# A three-helix minibinder on the chaperone FliS

The surface we are looking at is a mostly helical face of FliS, a flagellar secretion chaperone from Myxococcia. Leucines, an isoleucine and a tryptophan form its oily middle, with charged side chains around the rim.

The target sequence: MHNPYQSSRVLTADRGQLLLMLYDGALRFNGQAVDEIGRGQYLKALPYMRRVMAIVQELSAMLDHSRAPEICANLERLYQFVLDRIVAAQTDRSAKPLADVTRILGDLRQTWQEALEKANDKKPMERTG

The starting binder: MSEFSEEEDDEIEREMLEVFRAQFGADASPEDERAFREGLRESRGTPMMRRYRRFAELIRNAAA

Structure prediction before any mutation:
Amino acid sequence: MHNPYQSSRVLTADRGQLLLMLYDGALRFNGQAVDEIGRGQYLKALPYMRRVMAIVQELSAMLDHSRAPEICANLERLYQFVLDRIVAAQTDRSAKPLADVTRILGDLRQTWQEALEKANDKKPMERTG
Amino acid sequence: MSEFSEEEDDEIEREMLEVFRAQFGADASPEDERAFREGLRESRGTPMMRRYRRFAELIRNAAA
């Protein structure tokens, strides 16, 4: 797979929006998996759980170990814990482990939203709309 | 009125900046990083600092 890191431009707003969209997608799919398991529809929950896993793997792949290696290692362990909880839900056919997924990803998402909104308040205003 | 001492606020800010660098890496300019830091500083004395502390602790505790 070819890496498209040829961009010389850094757009924190675009990357911040991508980050929040990934968290939102994972939380939505996780909620749908919880709902389907709660309805006894385990087979319908499986694709949702796989989508959550794919998103969490993408979040892990976004980490830049060259800038903050210790924090990245910690975040990778946190994301691996999230993946392990999804696997436990599959193994147990139970929504109980998915509550940890909701709590962790929800906390991360809300904190990023608030921090990024504060950061955007400190940037110069856009020139024209 | 700050819930945390100046030293505690500084540590929370430092930890959040490291998480920012981990997540955004080379995609964040020095201007982006300064804006993020200033936003964190403006959050001092608000409930958001408690959230930032919990966030940093969640990440740190995953290492255990």

Every structure here, and every gain, loss or tie, was a computational estimate rather than a measurement. Each variant was compared with the parent sequence, the best design up to that point. Changed positions are always the binder's, and the residues they touch are the target's.

## The first loop and the face around target W112

We began with D27T and A28L, in the binder's first loop. D27 formed a salt bridge with R15, while A28 grazed T12. The variant was predicted to bind more loosely than the parent sequence. T27 hydrogen-bonded to R15 and L28 brushed R67; giving up the charge pair may have contributed.

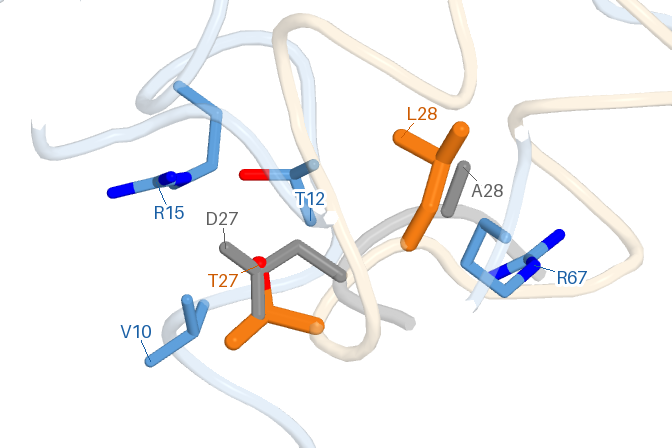
D27T and A28L near target T12, R15 and R67, with old side chains gray, new ones orange and target residues blue. These views use one predicted model apiece and draw its polar contacts as dashes; the description keeps to bonds found in a majority of the models.

Next came A35W and F36W in helix 2, with F55K in helix 3. A35 lay against K122 and K123, F36 against W112, A115 and A119, and F55 against L108, T111 and W112. Versus the parent sequence, predicted binding was far weaker. No reliable pose emerged; added bulk or a charge among oily residues could be responsible.

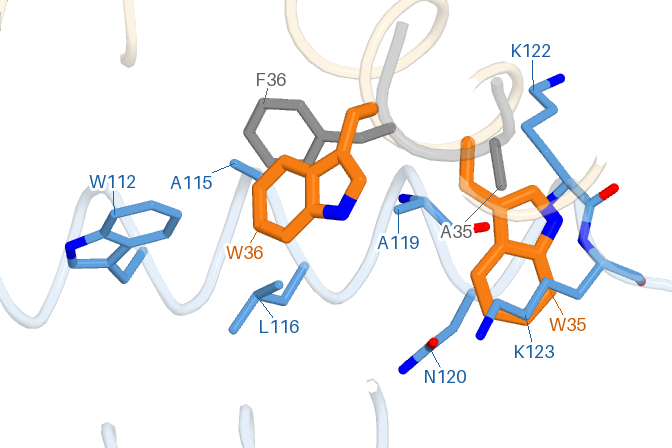
A35W and F36W, laid onto the earlier pose, near target W112, A119 and K122.

F20L in helix 1 came with E31R and E33R in helix 2. F20 rested on W112, E31 skimmed P124, and E33 paired with R67. The takeaway: predicted binding deteriorated sharply. The placement was uncertain, though arginine at 33 might repel R67.

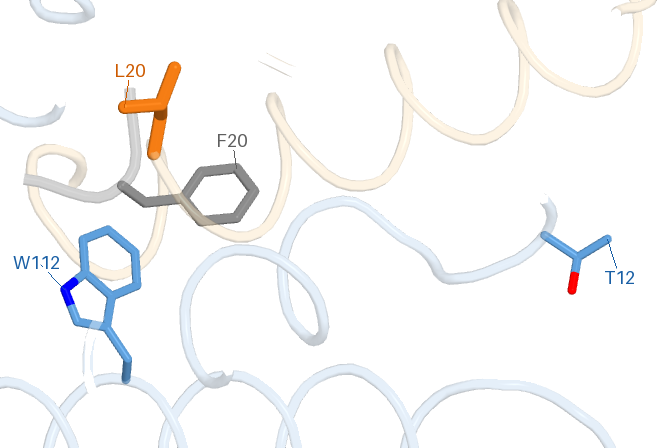
F20L beside target T12 and W112.

E18V and I59Y altered helices 1 and 3, where E18 touched I71 and I59 touched N74 and L75. Against the target, this form was modelled to perform far worse than the parent sequence. Without a dependable pose, crowding by tyrosine remained a guess.

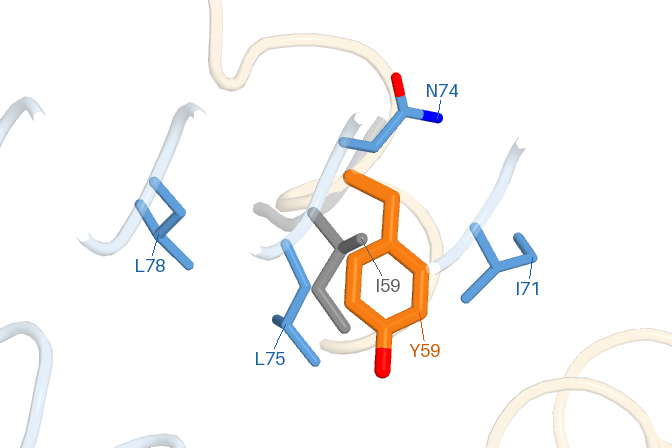
I59Y among target I71, N74, L75 and L78.

Then we had F55Y and A63G, replacing the ring on L108, T111 and W112 and an alanine just reaching N74 and R77. Binding dropped, per the model. Y55 kept its neighbours and added a hydrogen bond to W112, so contacts did not explain the decline; glycine may have loosened the helix.

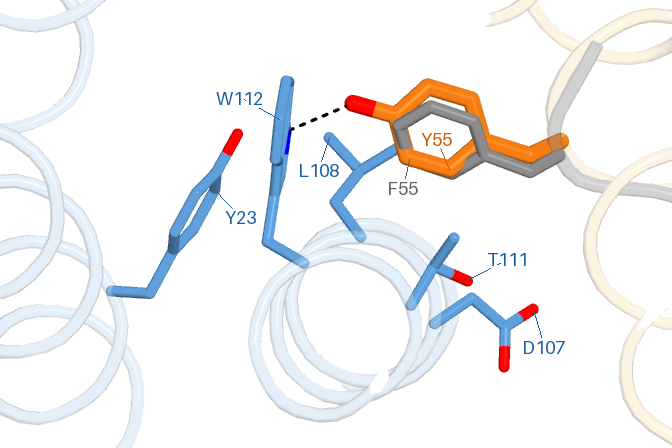
F55Y near target L108, T111 and W112.

## The rim at target R67

R21D changed a helix 1 arginine sitting close to R67, another positive charge. This variant was predicted to bind more tightly and became the parent sequence. D21 only brushed D64, R67 and A68, and some contacts elsewhere faded, so relief of repulsion was the likeliest reason.

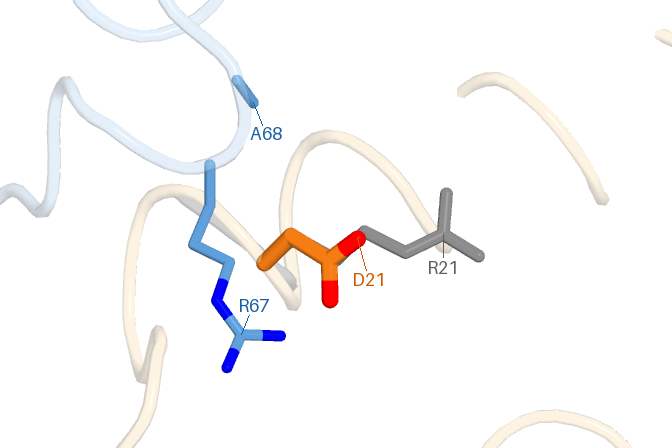
R21D beside target R67 and A68.

## The helices facing target T111 and W112

R51H and F55L both sat in helix 3. R51 touched T111 and paired with E114, while F55 covered L108, T111 and W112. Versus the parent sequence, computed binding was much weaker. No trustworthy pose showed whether the salt bridge or the ring mattered more.

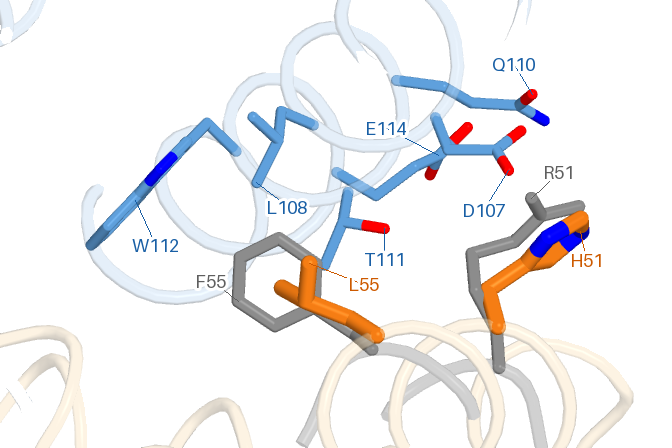
R51H and F55L near target T111, W112 and E114.

F55S removed that same ring on its own. The takeaway: predicted binding deteriorated greatly. Serine hydrogen-bonded to T111 but no longer packed against L108 or W112, probably leaving a hollow that nothing else in this sequence filled.

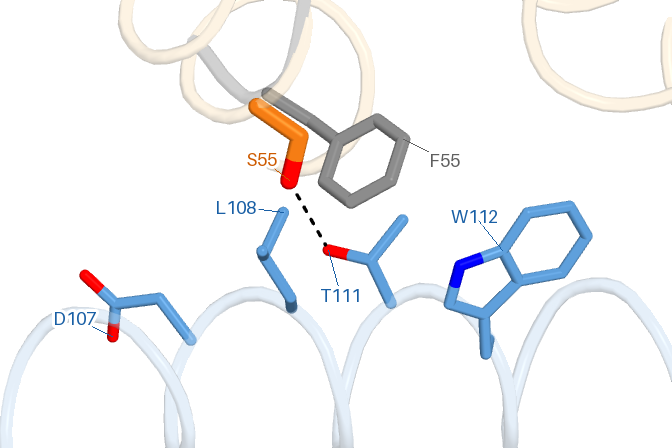
F55S near target L108, T111 and W112.

F20W, E31R and F55Y came together. F20 now only grazed L11 and W112, E31 skimmed P124, and F55 held its usual place. This form was predicted to perform far worse than the parent sequence. W20 packed on W112, Y55 hydrogen-bonded to it, and R31 found no steady partner. Binder A22 slipped off I71, but no single cause stood out.

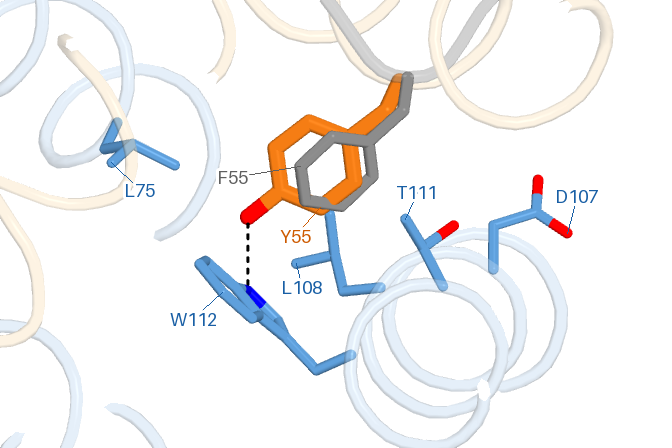
F55Y with target L75, L108, T111 and W112.

We then had V19A, D32A and R51Q, one per helix. V19 touched I71 and W112, D32 paired with K123, and R51 with E114. Binding fell steeply, per the model. A19 kept only W112, A32 had no stable contact, and Q51 hydrogen-bonded to T111. Lost packing and lost salt bridges could each have contributed.

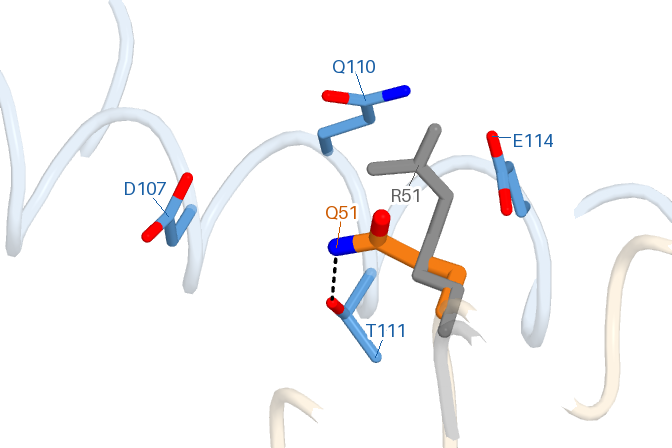
R51Q near target T111 and E114.

Q23M replaced a helix 1 glutamine lying against target L19 and W112. The variant was predicted to be far looser than the parent sequence. Methionine additionally reached M62 and L63, and its backbone bonded to R15. However, binder A22 left I71 and binder A26 lost its backbone bond to D64. The contacts did not clearly explain so large a drop.

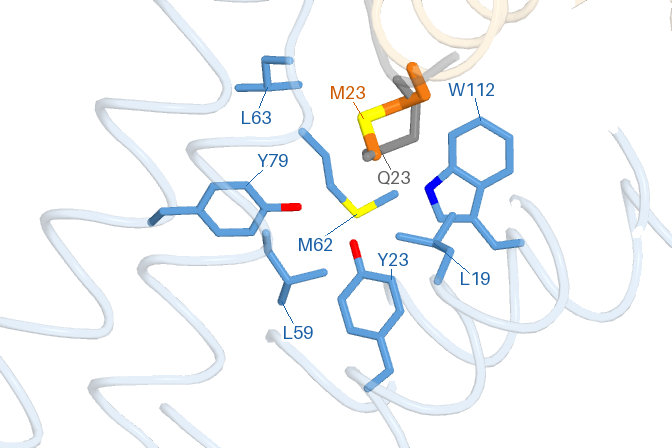
Q23M among target L19, M62, L63 and W112.

A35E, F36S and F55M followed. A35 touched A119, K122 and K123, while both phenylalanines leaned on W112. Versus the parent sequence, predicted binding was much weaker. The complex could not be placed with confidence; plausibly, removing both rings uncovered too much oily surface.

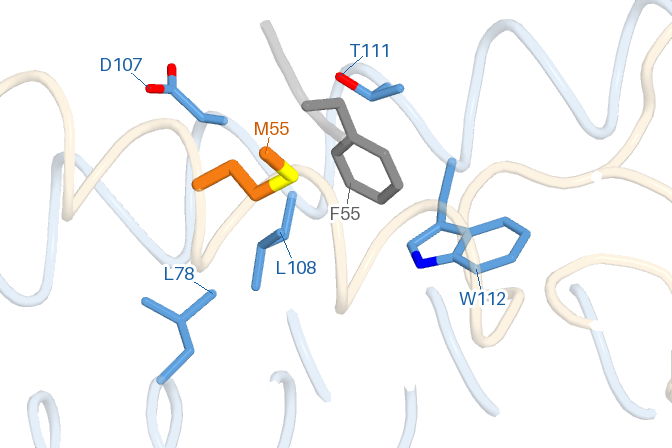
F55M, laid onto the earlier pose, near target L108, T111 and W112.

V19L and F55S changed the valine on I71 and W112 and the ring on L108, T111 and W112. The takeaway: predicted binding improved, and both changes entered the parent sequence. Binder L19 extended to L75, S55 hydrogen-bonded to T111, and binder Y52 bonded to the backbone of A115. Since F55S alone had fared badly on the same parent sequence, leucine made the difference, perhaps by filling space the ring had vacated.

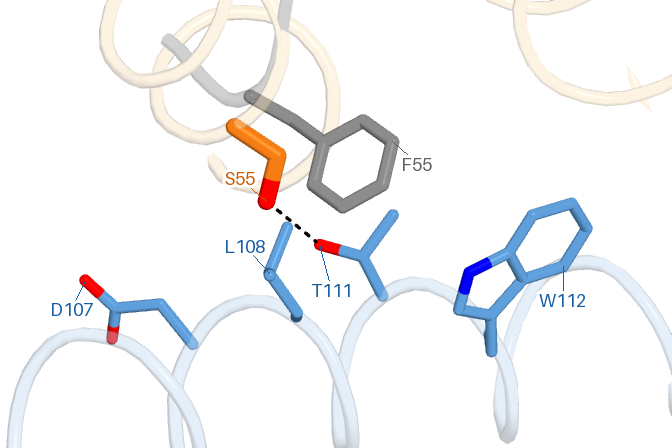
F55S beside target D107, L108, T111 and W112.

## The edges at target K123 and M62

M16N in helix 1 came with A35L; M16 rested on T111 and A35 on K123. This form was modelled to perform far worse than the parent sequence. With no convincing pose, a loss of oily packing at 16 was only a possibility.

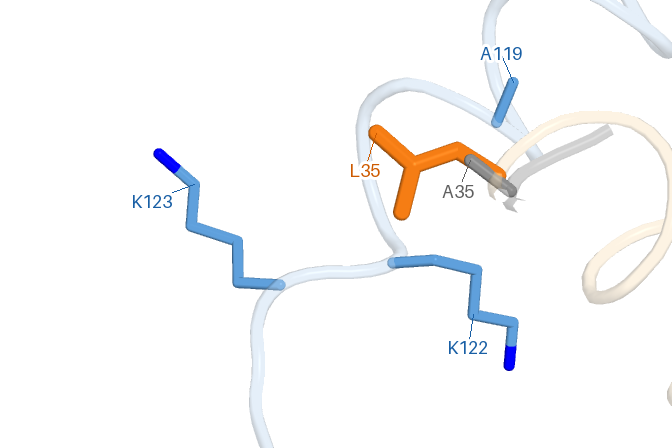
A35L near target A119, K122 and K123.

Next were L19F, Q23L and A35L. Binder L19 touched I71, L75 and W112, Q23 touched target L19 and W112, and A35 touched K123. Binding dropped, per the model. F19 added L108, L23 added M62 and L63, and L35 moved to K122, while binder A26 lost its bond to D64. More contact evidently did not guarantee a better fit.

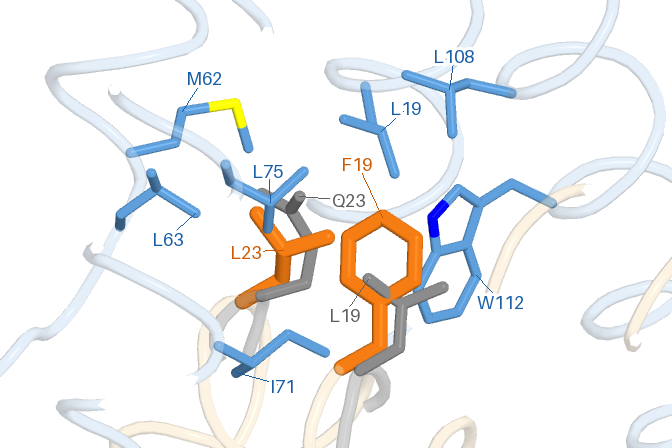
L19F and Q23L among target M62, L63, L75, L108 and W112.

Q23M appeared with M48T and A56L, both in helix 3. Q23 lay against target L19 and W112, M48 touched K118, and A56 had no steady partner. The variant was predicted to bind more tightly, and all three changes were carried forward. M23 again reached M62 and L63, T48 hydrogen-bonded to E114, L56 grazed I71, and binder R51 gained a salt bridge to D107. Given its earlier result, methionine's value probably depended on the surrounding sequence, and no single change could take the credit.

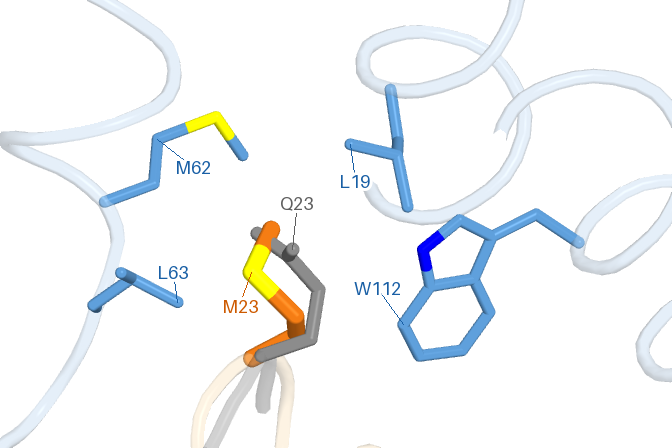
Q23M beside target L19, M62, L63 and W112.

A35E and Y52I replaced the alanine on K123 and a helix 3 tyrosine that covered T111 and A115, bonding to the latter's backbone. Predicted binding was about the same, so the parent sequence stayed. E35 touched K122 and K123, while I52 kept only T111; gains and losses may have cancelled.

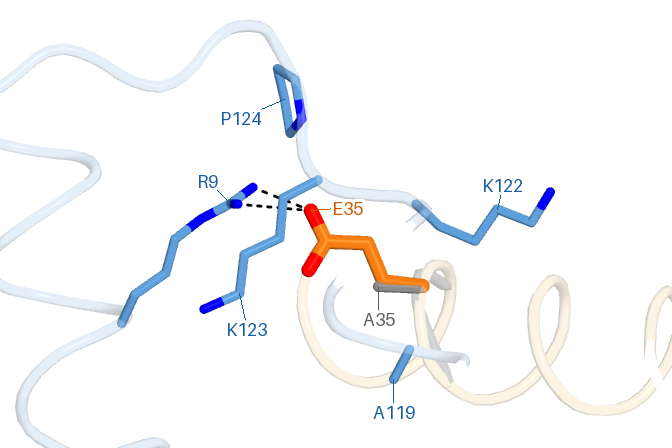
A35E near target K122 and K123.

## The whole interface

The best design carried V19L, R21D, Q23M, M48T, F55S and A56L, and was predicted to bind far better than the start, with a confidently modelled interface.

Its sequence: MSEFSEEEDDEIEREMLELFDAMFGADASPEDERAFREGLRESRGTPTMRRYRRSLELIRNAAA

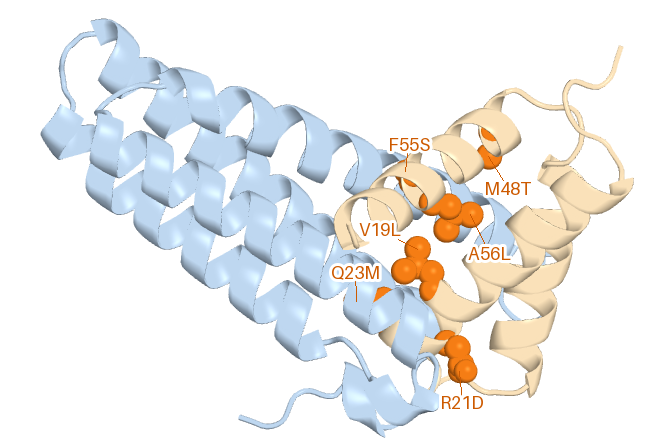
The final complex, with the target pale blue, the binder pale orange and side chains that differ from the start as orange spheres.

So what does this target want? The predictions favored oily side chains around target W112, supplied by binder L19, M23, F24 and F36, with binder L58 and I59 covering target L78 and L75. They favored matched charges at the rim: binder D21 by target R67, binder D32 and E42 by target K123 and K122, and binder R51 by target D107 and E114. Small polar side chains at binder 48 and 55 supplied hydrogen bonds to target E114 and T111.

The predictions argued against a positive charge facing target R67, and against serine at binder 55 without leucine at 19. Variants that replaced binder F36 or I59, or broke rim salt bridges, also fared poorly, though always with other changes present. Above all, they favored combinations that fit together over simply adding contacts.